# Side-chain swaps in a minibinder against a bacterial DUF4440 protein

The site on this bacterial DUF4440 domain-containing protein posed a problem of mixed chemistry. Its strands interleave greasy leucines and isoleucines with serines, histidines and charged residues, so a binder had to cover nonpolar surface while accommodating polar neighbors.

Target: MRFILFLTLLGVLAGMPTHAQKARPADQQQIAALMATQTSAWNKGDIEGFMTTYWHSDSLLFIGKNGVTYGWQATLDRYKKTYPDAAAMGKLDFKLLEFKPLASDTYLLIGKWHLERTIGDLQGHFSLILQKIKGQWKIIADHSS

Starting binder, 63 residues: QEESVMDEFLERMNDATFEELLEILEEYAKYADSPEMTEEEKQFFKGNAQMLREIRKRHRLEQ

Co-folded model of the target and the binder:
Amino acid sequence: MRFILFLTLLGVLAGMPTHAQKARPADQQQIAALMATQTSAWNKGDIEGFMTTYWHSDSLLFIGKNGVTYGWQATLDRYKKTYPDAAAMGKLDFKLLEFKPLASDTYLLIGKWHLERTIGDLQGHFSLILQKIKGQWKIIADHSS
Amino acid sequence: QEESVMDEFLERMNDATFEELLEILEEYAKYADSPEMTEEEKQFFKGNAQMLREIRKRHRLEQ
């Protein structure tokens, strides 16, 4: 009897993972640094600096308690209207809960926000879609509850 | 300590693909009228589902 040896060719699958991805440490560190930039700017009363973390595009999506806003400029105007002075802005703190990769260049970040304010504290959850654009992470969509 | 709907969701999303995550969000949003779900939770799931649907639409257009 002759044994026929079958050579099984294992193909290298080129492309995306077929299952849920785990957050890459370098991306997580860069996104956390972006979030630290946000709180630093806010806590100096600098809403313009806070907005630099957002994608500067008419396609920026902002979903807040009072509805949907499209575009970077309209989102800036909305923040200025909602938080017109230091008492309204208060001191911002984040708790980052989950870094969820959605694609190689795209993350969902879920966390908690808290504003310490003399006129009454606010808090809630936030969800951000971050995309790497020209080598930099930017917020392209924001839902705050 | 009582486990929240939010804590349950965060646990379920851990191993989800994008499409699975959107399905999970829409499931929670579908039951948002349940008396066990707070208004904040309802808005969280509805808002996240809306956000991911928009991202999916943009991704499909790029392909």

The binder approached the site mainly through its first and third helices. All structures and binding outcomes here were predicted by computation, and none was measured. Each design was built on, and compared with, the best one so far, called the incumbent. Swapped residues always belong to the binder.

## Phe44 to Tyr, Lys46 to His

Tyrosine in place of Phe44 and histidine in place of Lys46, both in helix 3, reduced predicted binding. Phenylalanine had packed against target Ile110 and His125. Tyrosine kept His125 and hydrogen-bonded to target Ser127 but left Ile110, perhaps a poor trade. Position 46 made no lasting contact in either form.

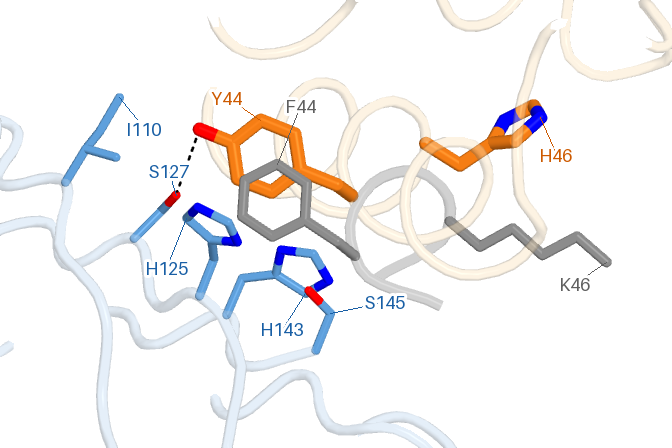
Tyr44 and His46 swaps near target Ile110, His125 and Ser127, with old side chains gray, new ones orange and target residues blue. Here and below, any dashes link polar atoms that lie close in one sampled model; the description keeps to bonds found in a majority of the models.

## Phe44 to Tyr, Met51 to Leu, His59 to Val

A design with tyrosine in place of Phe44, leucine in place of Met51 and valine in place of His59 was inferior by the score. Tyr44 again exchanged target Ile110 for Ser127, adding Phe126 and His143. Leu51 held target Ser127 and Ile129 but lost Ala141 and Asp142, while Val59 only grazed target Thr106. The whole binder also shifted, obscuring individual effects.

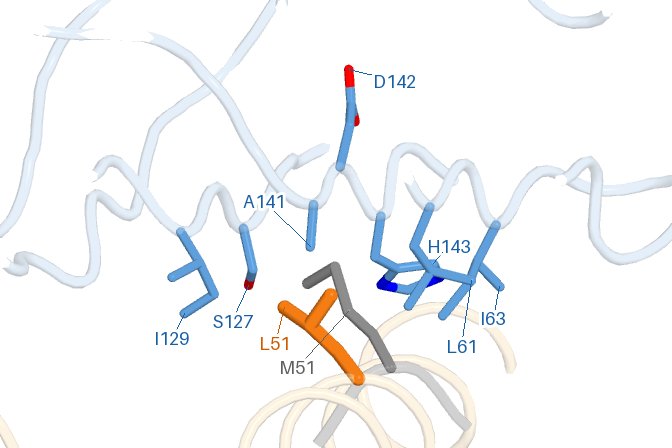
Leucine in place of Met51, near target Ser127, Ile129 and Ala141.

## Leu10 to Ile, Met13 to Leu, Phe44 to Leu

Predicted binding fell sharply with isoleucine in place of Leu10 and leucine in place of both Met13 and Phe44. All three original side chains had converged on target Ile110, and none of their replacements packed there. The swaps stayed hydrophobic, which suggested that shape and reach mattered too.

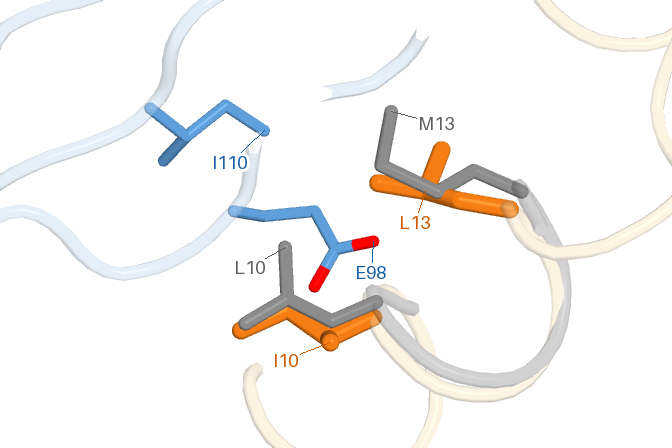
Ile10 and Leu13 swaps near target Glu98 and Ile110, with the old binder overlaid on the new pose.

## Met13 to Leu, Phe44 to Tyr

Leucine in place of Met13, with tyrosine in place of Phe44, greatly reduced predicted binding. Leu13 retained target Glu98 and Lys100 but, being shorter and branched, missed Ile110. Tyr44 also left Ile110, and its new hydrogen bonds to target Ser127 and His143 apparently did not compensate.

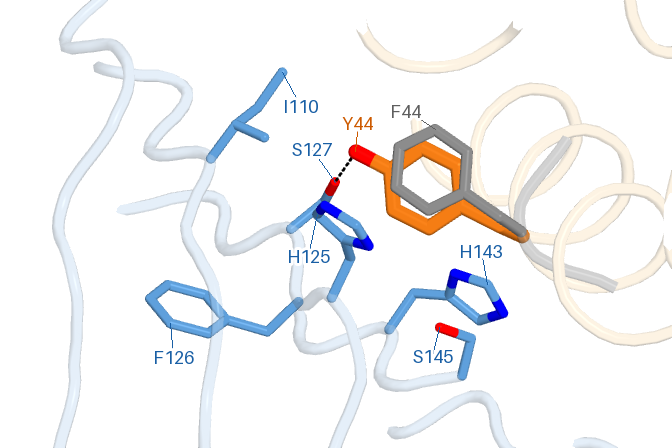
Tyrosine in place of Phe44, near target Ile110, Ser127 and His143.

## Glu40 to Leu, Phe44 to Ile, Glu54 to Asp

Leucine in place of Glu40, isoleucine in place of Phe44 and aspartate in place of Glu54 proved far inferior by the score. The complex could not be placed reliably. Removing the ring against target Ile110 and shortening the side chain against target Leu61 were both plausible causes.

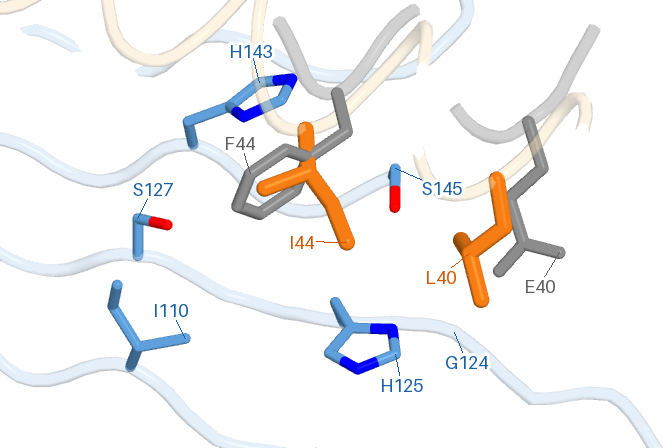
Ile44 and Leu40 swaps near target Ile110, His125 and Ser145.

## Leu10 to Met, Phe18 to Leu, Glu40 to Leu

Predicted binding was reduced by methionine in place of Leu10 and leucine in place of both Phe18 and Glu40. Met10 preserved packing on target Ile110 and added Glu98, while position 40 stayed peripheral. In helix 2, the smaller Leu18 only brushed target Leu102, which the ring had covered, a possible source of the loss.

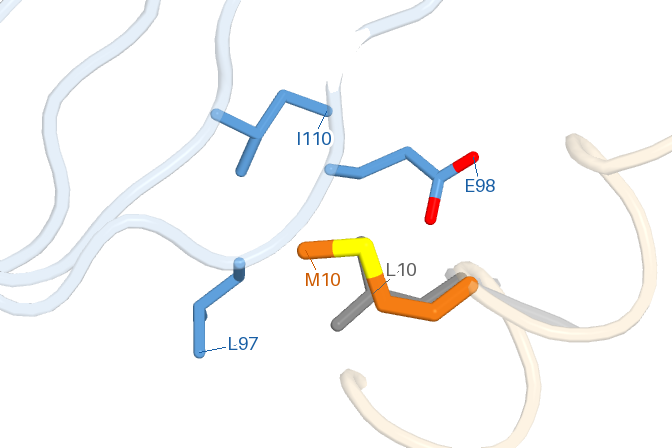
Methionine in place of Leu10, near target Glu98 and Ile110.

## Asn14 to Lys, Ile55 to His

Lysine in place of Asn14 and histidine in place of Ile55 improved predicted binding, and both were carried forward. Lys14, in helix 1, kept the backbone hydrogen bond to target Lys100 and added packing against target Glu98, whose negative charge may have suited it. His55 retained target Ile129 but gave up Ile140. Elsewhere, binder Leu10 gained target Leu97 and binder Met51 gained target Ile63. Neither swap was tested alone.

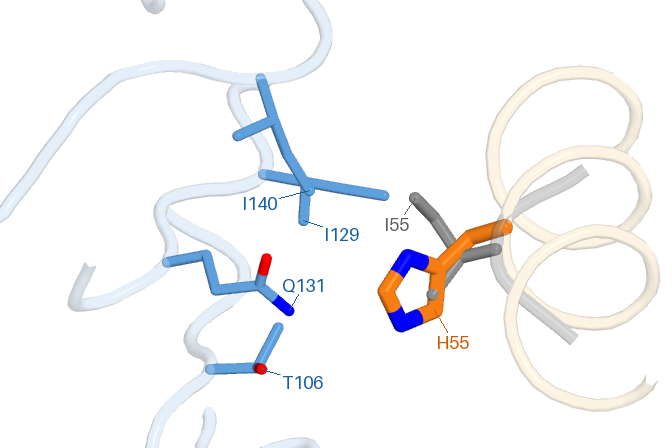
Histidine in place of Ile55, near target Ile129 and Ile140.

## Phe44 to Leu, Leu52 to Tyr, Glu54 to Lys

With leucine in place of Phe44, tyrosine in place of Leu52 and lysine in place of Glu54, predicted binding dropped steeply. No dependable arrangement emerged. The swaps removed a packing ring, added bulk near target Leu108 and Ile129, and reversed a charge beside target Leu61, effects that could not be separated.

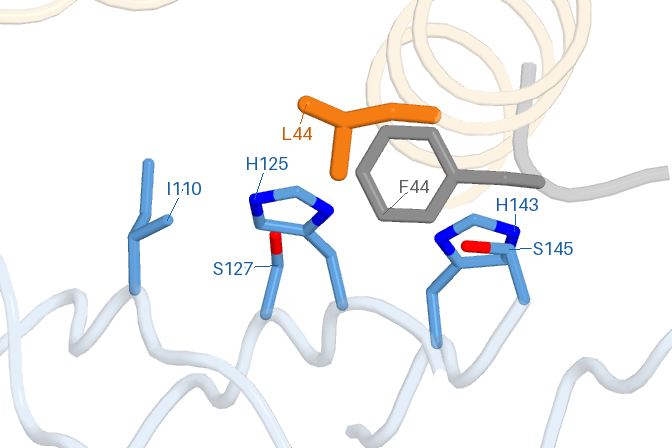
Leucine in place of Phe44, near target Ile110 and His125.

## Leu10 to Pro, Glu40 to Asp, Glu54 to Ser

Proline in place of Leu10, aspartate in place of Glu40 and serine in place of Glu54 strongly reduced predicted binding. Proline lost target Leu97 and Ile110 and, lacking a backbone NH, may have disturbed helix 1, where Phe9 and Lys14 also lost packing. Asp40 made no stable contact, and Ser54 scarcely reached target Leu61.

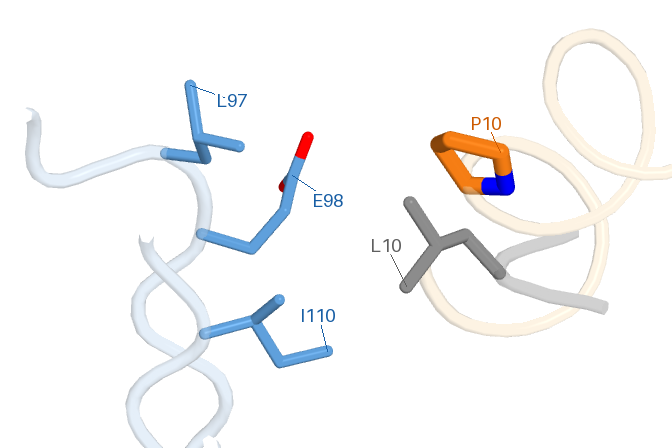
Proline in place of Leu10, near target Leu97 and Ile110.

## Phe9 to Arg, Leu10 to Phe

Arginine in place of Phe9 and phenylalanine in place of Leu10 gave a design far inferior by the score. Both positions had packed on target Ile110, and neither now engaged the target. Binder Met13 lost its packing too, suggesting that the added charge, the added bulk or both had loosened helix 1.

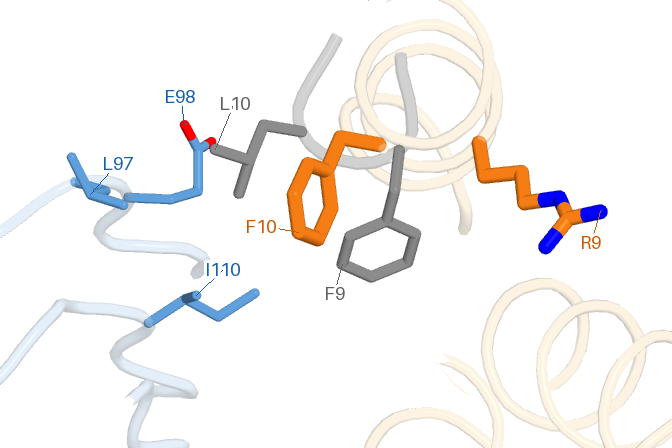
Arg9 and Phe10 swaps near target Leu97 and Ile110.

## Ala16 to Glu, Glu40 to Thr, Leu52 to Ile

Predicted binding was much reduced with glutamate in place of Ala16, threonine in place of Glu40 and isoleucine in place of Leu52. Loop position 16 kept its backbone hydrogen bond to target Lys100, and the other two remained marginal. Binder Leu10 lost target Leu97 and binder Met51 lost target Ile63, but the contacts did not readily explain so large a drop.

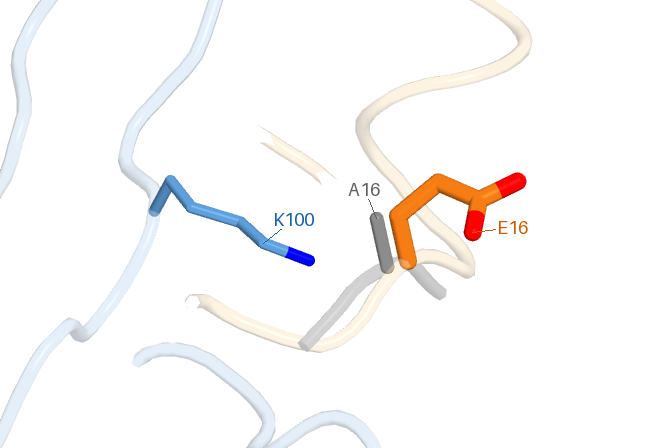
Glutamate in place of Ala16, beside target Lys100.

## Phe9 to His, Asn48 to Val, His55 to Phe

Histidine in place of Phe9, valine in place of Asn48 and phenylalanine in place of His55 were together far inferior by the score. Phe55 spread across target Leu102, Thr106, Ile129 and Ile140, and Val48 traded a hydrogen bond to target Ser127 for packing on Leu108. However, His9 left target Ile110, and binder Met13 stopped packing on target Glu98 and Lys100. Losses in helix 1 may have outweighed gains in helix 3.

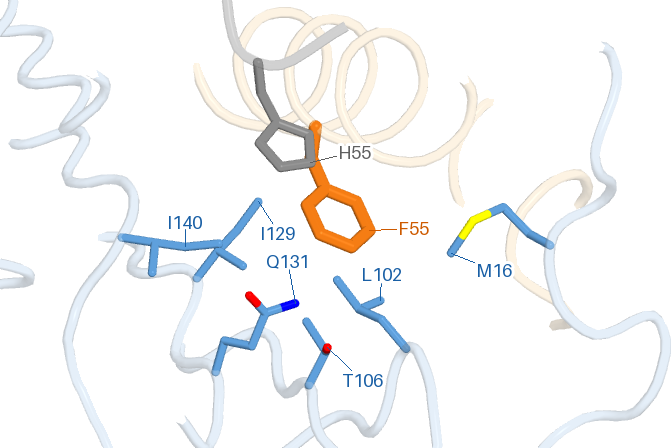
Phenylalanine in place of His55, near target Leu102, Ile129 and Ile140.

## Glu40 to Asp, Arg58 to Met

Aspartate in place of Glu40 and methionine in place of Arg58 left predicted binding essentially unchanged, so the incumbent stood. Position 40 remained peripheral. Methionine could not reproduce arginine's hydrogen bond to the backbone of target Ser59, suggesting that this bond contributed little.

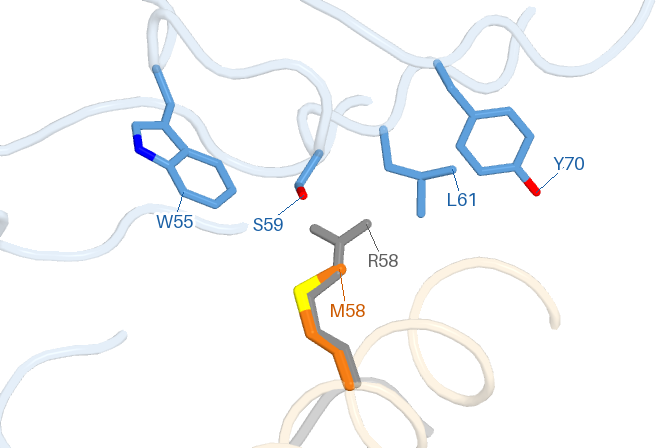
Methionine in place of Arg58, near target Ser59 and Leu61.

## Phe18 to Leu, Glu40 to Phe, Arg58 to Met

Leucine in place of Phe18, phenylalanine in place of Glu40 and methionine in place of Arg58 greatly reduced predicted binding. Phe40 packed on target His125 and Ser145, but Leu18 again loosened from target Leu102, and binder Phe9 left target Ile110. Met58, here out of contact, had just been tolerated, which pointed toward the other two swaps.

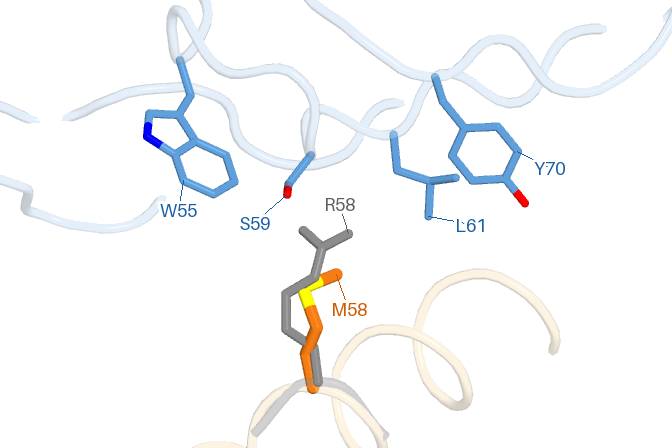
Methionine in place of Arg58, near target Trp55 and Ser59.

## Met6 to Asn, Gly47 to His, Arg58 to Tyr

The design with asparagine in place of Met6, histidine in place of Gly47 and tyrosine in place of Arg58 was far inferior by the score. Its placement was uncertain. Met6 had packed on target His125, and Gly47 had lain close to target Ile63 and His143, where histidine may not have fitted.

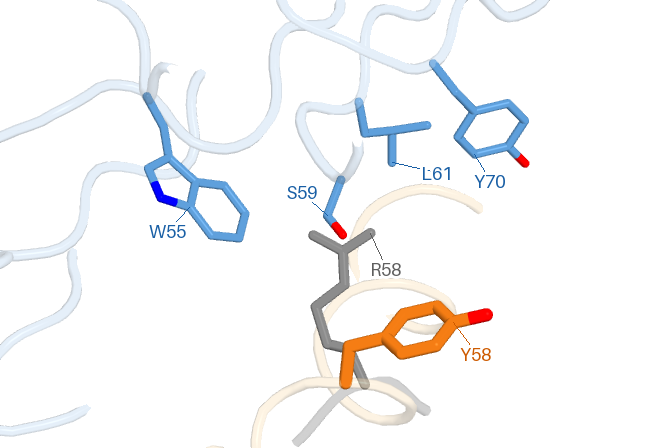
Tyrosine in place of Arg58, near target Trp55 and Ser59.

## Asp15 to Ala, Phe44 to Asp

Alanine in place of Asp15, with aspartate in place of Phe44, reduced predicted binding. Loop position 15 had only glancing contact either way. Asp44 hydrogen-bonded to target Ser145 but abandoned Ile110 and His125, probably a poor substitute for nonpolar cover.

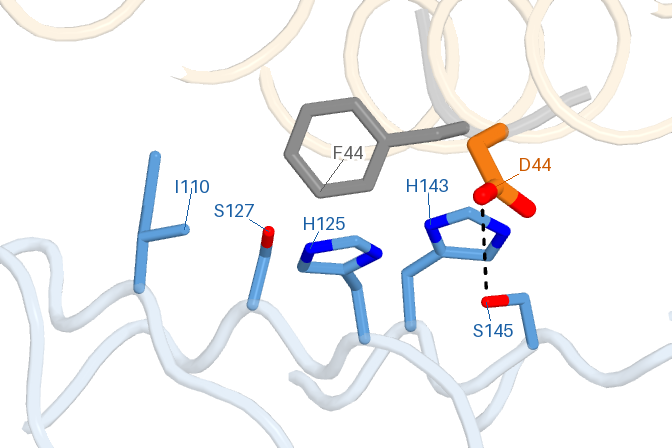
Aspartate in place of Phe44, near target Ile110, His125 and Ser145.

## Asn48 to Ala, Met51 to Leu, His59 to Val

Alanine in place of Asn48, leucine in place of Met51 and valine in place of His59 were superior by the score, and all entered the incumbent. Ala48 gave up the hydrogen bond to target Ser127. Leu51 kept methionine's partners and added target Leu128, while Val59 stayed clear of the target. Binder Glu40 now packed on target Gly124 and His125 and hydrogen-bonded to Ser145.

The small alanine may have let helix 3 settle closer. Leu51 and Val59 had earlier appeared in an inferior design, with Tyr44 and a different background, so their value may have depended on context.

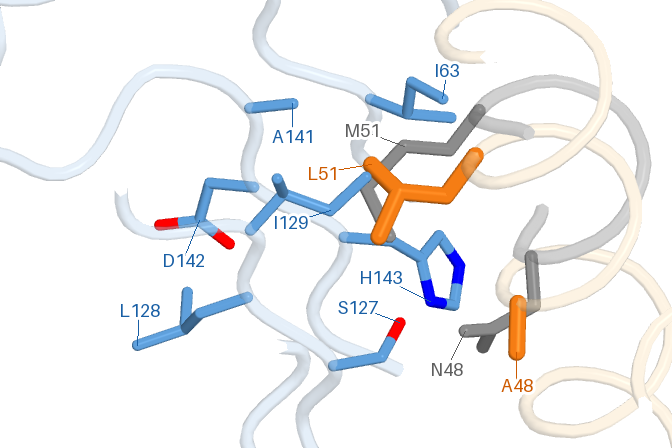
Leu51 and Ala48 swaps near target Ser127, Leu128 and Ile129.

## Asp15 to Gly, Tyr31 to Ala, Phe44 to Tyr

Predicted binding was about unchanged with glycine in place of Asp15, alanine in place of Tyr31 and tyrosine in place of Phe44, and none was retained. Neither loop position had much contact. Tyr44 again gained target Ser127 and lost Ile110, while binder Lys14 lost its contacts. Why these losses were tolerated here was unclear.

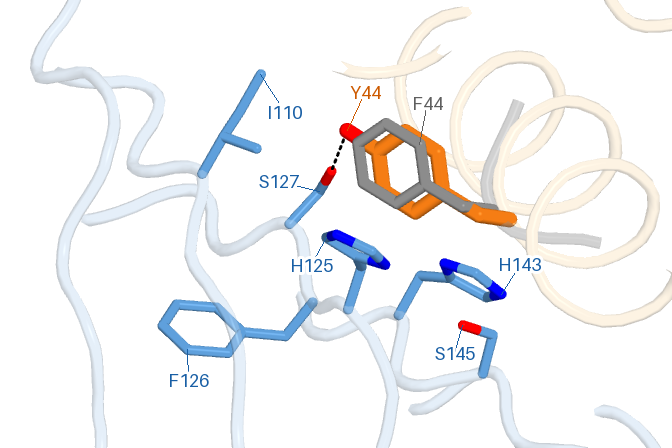
Tyrosine in place of Phe44, near target Ile110, Phe126 and Ser127.

## The resulting binder and the target's preferences

The best design carried Lys14, Ala48, Leu51, His55 and Val59. It was far superior to the start by the score, with a confidently modelled interface.

Final sequence: QEESVMDEFLERMKDATFEELLEILEEYAKYADSPEMTEEEKQFFKGAAQLLREHRKRVRLEQ

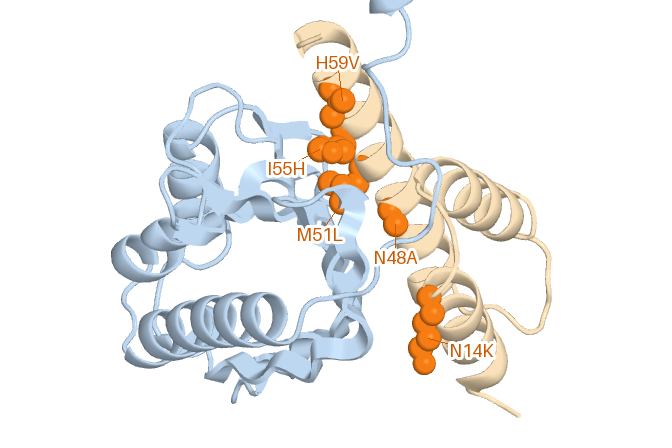
The final complex, with the target pale blue, the binder pale orange and side chains differing from the start as orange spheres.

The predictions favored nonpolar cover of target Ile110 by binder Leu10, Met13 and Phe44, with another ring, Phe18, on target Leu102. Tyrosine at position 44 was at best neutral, and designs with aliphatic or acidic residues there were inferior. Binder Leu51 supplied a broad hydrophobic contact across target Ile63, Ile129 and Ala141, favored in combination with a small residue at position 48.

Around this core, the favored design bonded the backbones of binder Met13, Lys14 and Ala16 to target Lys100. It set Lys14 beside target Glu98, Glu40 against target His125 and Ser145, Glu54 on target Leu61 and His55 on target Ile129.

The predictions argued against polar residues at binder position 9, proline or a ring at 10, leucine at 13 or 18, and bulk at 47, although each was tried only alongside other swaps. Overall, they favored preserving well-fitted nonpolar packing over exchanging it for new hydrogen bonds.